Designing a minibinder against Arabidopsis thaliana homoarginine-6-hydroxylase 2-ODD-C23.2

Target sequence: MVIYHRKVVFTYVRAKRFYHFLNIEMVTDFKSLLPVIDISPLLAKCDDFDMAEDAGVVEVVGKLDRACRDVGFFYVIGHGISDDLINKVKEMTHQFFELPYEEKLKIKITPTAGYRGYQRIGVNFTSGKQDMHEAIDCYREFKQGKHGDIGKVLEGPNQWPGNPQEYKDLMEKYIKLCTDLSRNILRGISLALGGSPYEFEGKMLRDPFWVMRIIGYPGVNQENVIGCGAHTDYGLLTLINQDDDKTALQVKNVDGDWIPAIPIPGSFICNIGDMLTILSNGVYQSTLHKVINNSPKYRVCVAFFYETNFEAEVEPLDIFKEKHPRKETSQVAKRVVYGQHLINKVLTTFANLVENS

Starting binder sequence: SEELIKQAEWLLLEVKYLIYEARMLMEQGDLEEARRLLQEATELINKAQEIVDRALKLNPDSEEAKRLLEEVKKLIDRLEQLLEEIKN

Every structure and binding outcome here is a computed prediction rather than a measurement.

Problem 1. The starting design is the current lead. Its Y20, on helix 1, rests against target S196 and P197, and its L75, on helix 3, meets target F49. What happens with Y20F and L75F?

Solution. The pair comes out behind in the prediction. Both phenylalanines keep the old partners, while binder K6 and E71 now lie near like charges, target K146 and D47 respectively. Repulsion or extra bulk beside F49 may contribute, but neither edit is tested alone.

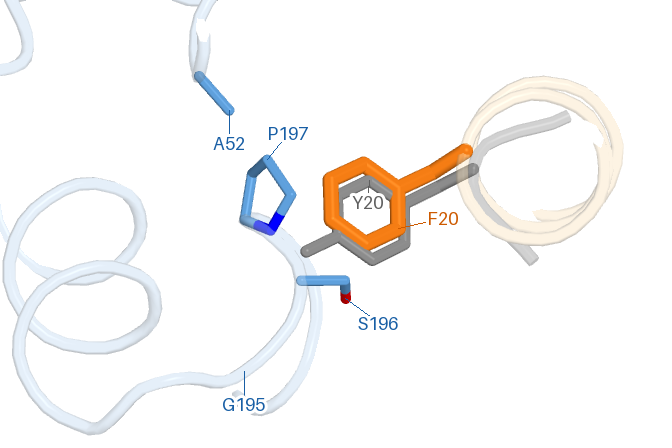
Y20F is shown with the old side chain gray, the new one orange, and target A52, G195, S196 and P197 blue. Each close-up shows one of several predicted models, with close polar atoms joined by dashes; the description keeps to bonds found in a majority of the models.

Problem 2. Binder E27, on helix 1, has no steady target partner. How does E27R fare alongside Y20F, at the contact with target S196 and P197?

Solution. Predicted binding is slightly weaker. Binder R27 forms a salt bridge with target E53, and F20 keeps the tyrosine's contacts. An attractive new charge pair does not guarantee a better design overall.

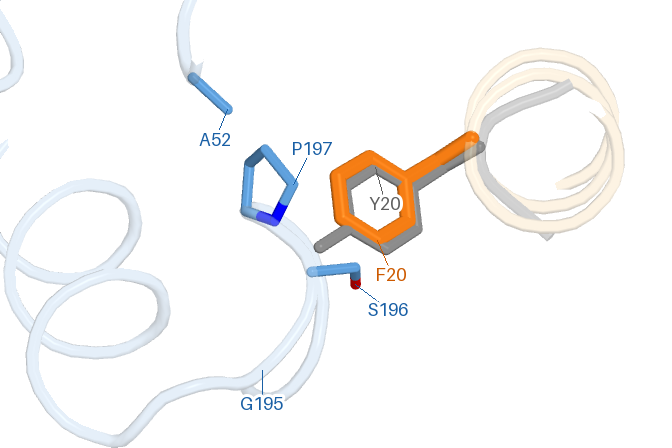
Y20F appears beside target A52, G195, S196 and P197.

Problem 3. On helix 1, binder Y17 touches target S196 and Y198, a turn from where Y20 meets S196 and P197. What if both lose their hydroxyls through Y17F and Y20F?

Solution. The calculation disfavors this trial. Binder F20 keeps its partners, but F17 leaves S196 and lies against target Y198, E199 and G202. A wholly nonpolar ring may suit that partly charged surface poorly, though its own effect is not isolated.

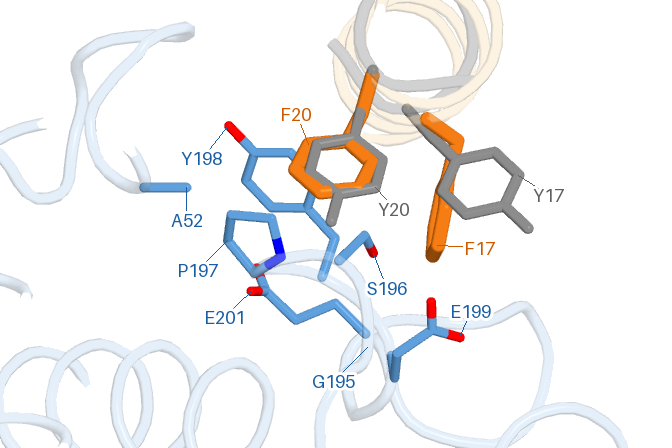
Y17F and Y20F are drawn with target residues including S196, P197, Y198 and E199.

Problem 4. Binder R67, on helix 3, makes no lasting target contact. What does R67Y do when paired with Y20F beside target S196 and P197?

Solution. Predicted binding is weaker, so the starting design remains the current lead. Binder Y67 finds no steady partner, F20 sits as the tyrosine did, and K16 is no longer near the like charge of target R187. These contacts do not explain the loss.

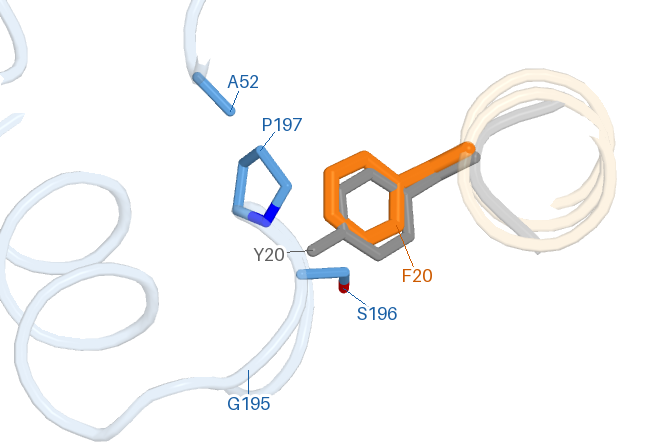
Target A52, G195, S196 and P197 are shown around Y20F.

Problem 5. Neither E9 nor E14, on the binder's first helix, touches the target consistently. E9D and E14D shorten each by one carbon while preserving the charge. What follows?

Solution. The design comes out ahead in the prediction, and both edits are kept. Binder D14 forms a salt bridge with target R206, while D9 has no steady partner and K6 approaches the like charge of target K146. The shorter acid at 14 plausibly places its carboxylate better for the arginine, although a contribution from E9D cannot be excluded.

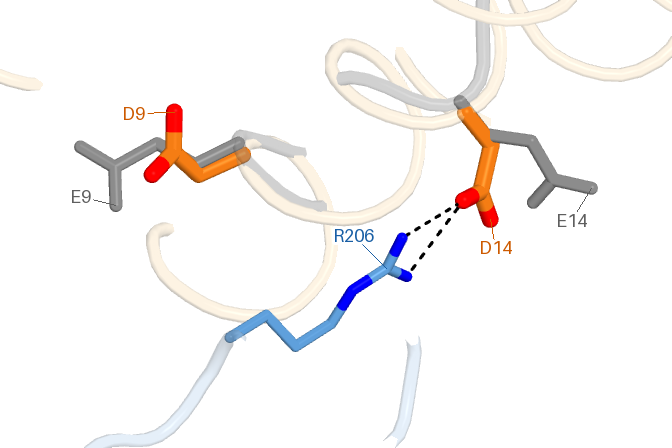
E9D and E14D are shown with target R206.

Problem 6. Binder L75 leans on the ring of target F49. What is the effect of L75A, which leaves only a methyl group?

Solution. Predicted binding is stronger, and L75A joins the current lead. Binder A75 still touches F49, and now K16 and I19 on helix 1 reach it too. The likely reason is that a smaller side chain lets the target's ring settle between the two helices. Trimming one residue can improve the packing of its neighbors.

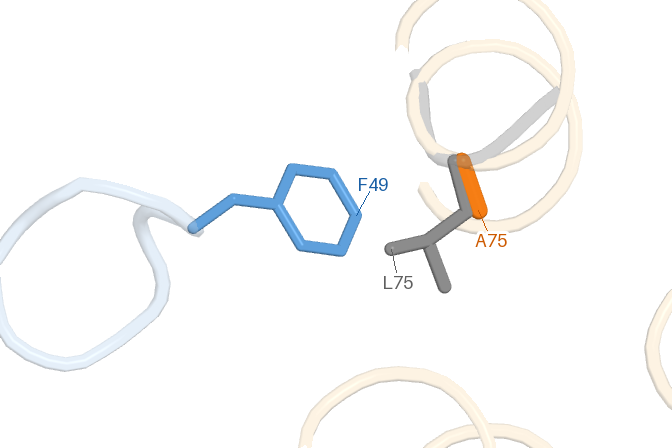
L75A is drawn next to target F49.

Problem 7. Binder E21, on helix 1, sits near another negative charge, target E199. How does E21Y compare?

Solution. The prediction is essentially unchanged, and the edit is set aside. Binder Y21 hydrogen bonds to target E199 and the backbone of S196, and lies against S196 and I319. Binder K16 gains a hydrogen bond to the backbone of target D47, but Y17 loses its contact with S196. That loss, or the cost of stripping water from polar groups, may offset the gains.

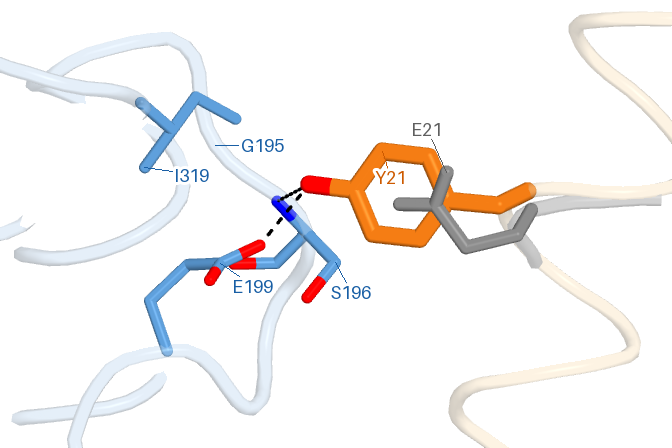
E21Y appears among target G195, S196, E199 and I319.

Problem 8. Binder L13, on helix 1, contacts target Y198, E201 and R206. What if L13I accompanies E21Y, which replaces the acid near target E199?

Solution. The calculation puts this level with the current lead, which stays. Binder I13 retains only Y198, and Y21 repeats its contacts from the previous trial. Binder K16 and E27 no longer sit near like charges, yet Y17 again loses target S196. Gains and losses may cancel.

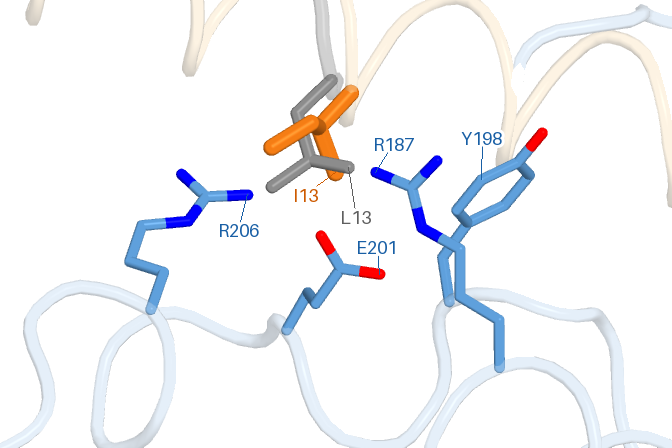
L13I is shown with target R187, Y198, E201 and R206.

Problem 9. Y20W enlarges the binder ring on target S196 and P197, and E21Y removes the charge beside target E199. How do they fare together?

Solution. Predicted binding is about the same, and neither is kept. Binder W20 additionally reaches target A52 and L191, while Y21 touches S196 and hydrogen bonds to E199. Binder Y17, however, loses both target S196 and Y198, suggesting that the larger rings gain surface at their neighbor's expense.

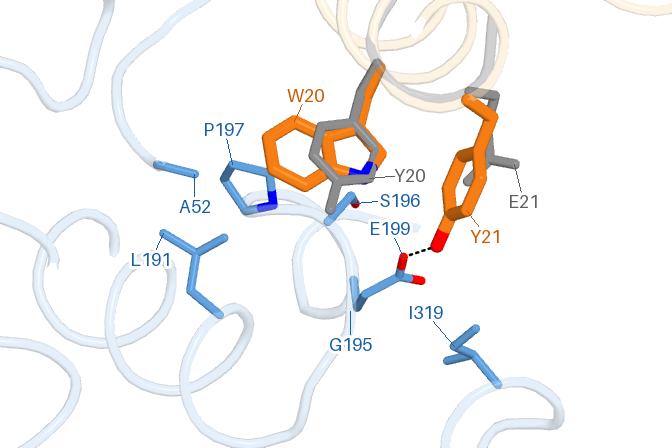
Y20W and E21Y are drawn with target residues including A52, L191, S196, P197 and E199.

Problem 10. Binder D14 pairs with target R206, Y20 covers target S196 and P197, and A75 meets target F49. What results from D14E, Y20F and A75L?

Solution. The design falls far behind in the prediction. Binder E14 only grazes R206, and although L75 touches F49, binder K16 and I19 no longer do. F20 keeps the tyrosine's partners. Undoing the salt bridge and the shared packing around F49 probably explains much of the drop, consistent with trials 5 and 6.

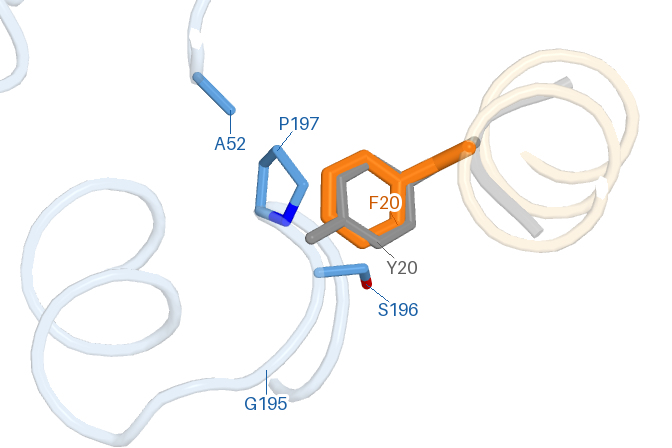
Y20F is pictured against target A52, G195, S196 and P197.

Problem 11. Binder V15, on helix 1, has no steady target contact, whereas L13 touches target Y198, E201 and R206, and E21 lies near target E199. What do L13I, V15I and E21Y do together?

Solution. They are slightly favored by the calculation, and all three enter the current lead. Binder I13 touches target E201, Y21 engages target S196, E199 and I319, and K16 hydrogen bonds to the backbone of target D47. Only V15I distinguishes this from trial 8, yet I15 has no steady target partner. It may adjust packing within the binder, but the contacts do not establish why it helps.

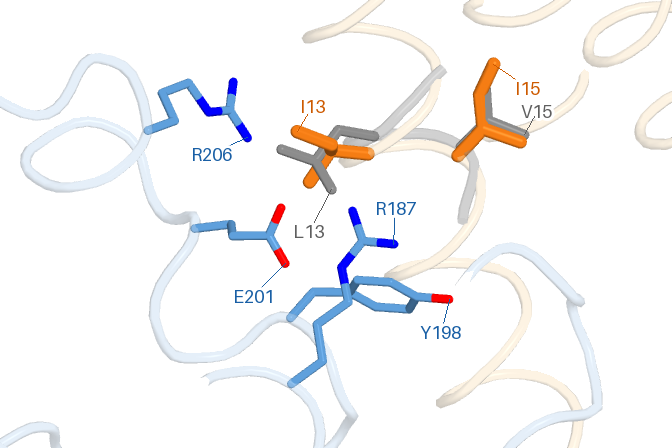
L13I and V15I appear with target R187, Y198, E201 and R206.

Problem 12. Binder Y20 still rests on target S196 and P197. What does Y20F do alone?

Solution. The prediction hardly moves, so tyrosine stays. Binder F20 holds both contacts and adds target G195, suggesting that the hydroxyl is dispensable here. The earlier losses involving Y20F may therefore reflect its companion edits, although the surrounding sequence also differed.

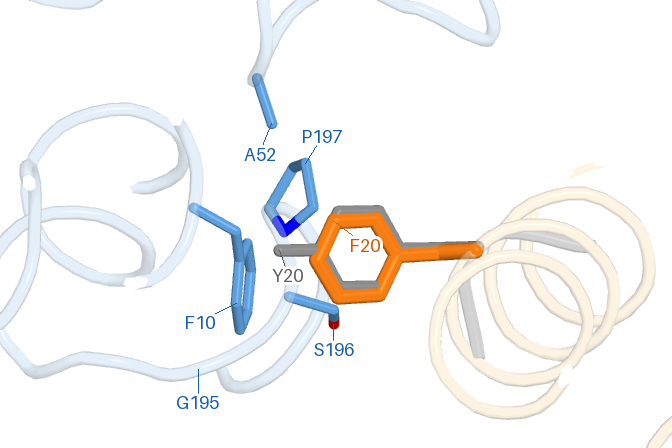
Y20F is shown with the old binder overlaid on the new pose, beside target F10, A52, G195, S196 and P197.

Problem 13. Binder K16 touches target F49 and Y198, hydrogen bonds to the D47 backbone, and lies near positively charged R187. Binder R78, on helix 3, touches F49 and forms a salt bridge with target D50. How do K16Y and R78K fare?

Solution. The pair comes out slightly behind in the prediction and is dropped. Binder K78 preserves both interactions, while Y16 keeps the packing but loses the hydrogen bond. Binder W10 also loses its hydrogen bond to the backbone of target R206, and I13 leaves target E201. These losses may outweigh the relief of repulsion.

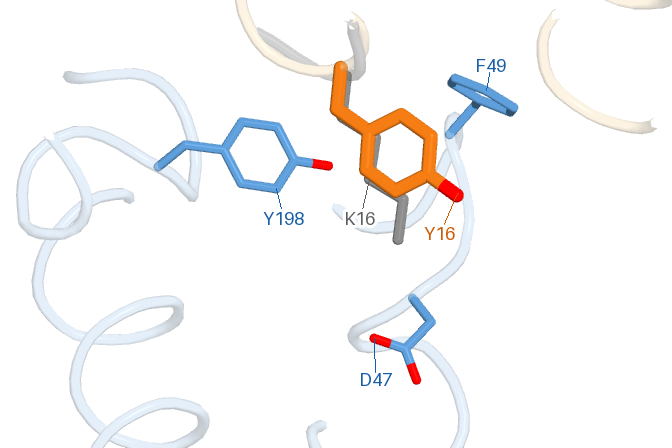
K16Y is drawn with target D47, F49 and Y198.

Problem 14. Binder I13 lies against target E201. What happens when I13S makes it small and polar?

Solution. Predicted binding holds about level, and isoleucine remains. Binder S13 hydrogen bonds to E201, perhaps compensating for lost packing. Binder D9 and E64 gain salt bridges with target R183 and K176 respectively, without an evident net benefit.

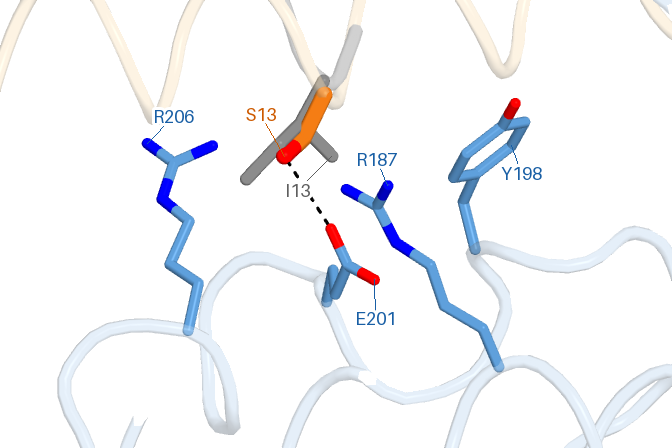
I13S is shown beside target R187, Y198, E201 and R206.

The best design comes from trial 11 and carries E9D, L13I, E14D, V15I, E21Y and L75A. It comes out far ahead of the start in the prediction, with a confidently modelled interface.

Final binder sequence: SEELIKQADWLLIDIKYLIYYARMLMEQGDLEEARRLLQEATELINKAQEIVDRALKLNPDSEEAKRLLEEVKKAIDRLEQLLEEIKN

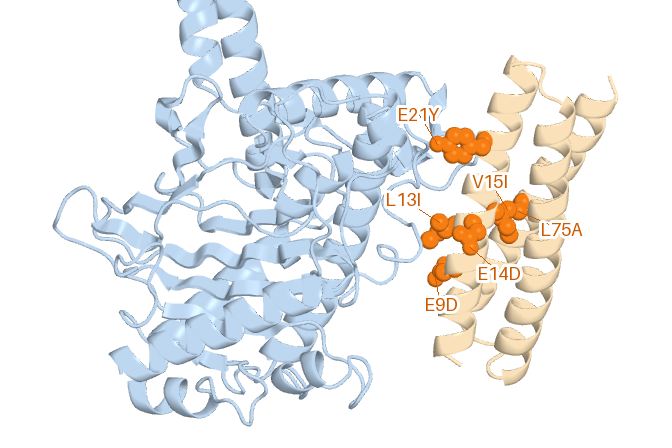
The whole final complex shows the target pale blue, the binder pale orange, and side chains that differ from the start as orange spheres.

The predictions favor a binder that makes room for target F49, with a small residue at 75 and binder K16, I19 and R78 sharing the ring. They also favor a short acid at 14 facing target R206, though that edit is never tested alone. Aromatic binder residues carry much of the remaining interface: W10 on target R206 and D207, Y17 on target Y198, and Y20 on target S196 and P197. Binder R23 and R78 supply positive partners for target E53 and D50.

The calculation tolerates leucine, isoleucine or serine at binder position 13, glutamate or tyrosine at 21, and different aromatic rings at 20 in some settings, while slightly preferring isoleucine at 15. It argues against bulk at 75 and, less certainly because the edits came in groups, against lengthening D14 or replacing K16 or Y17.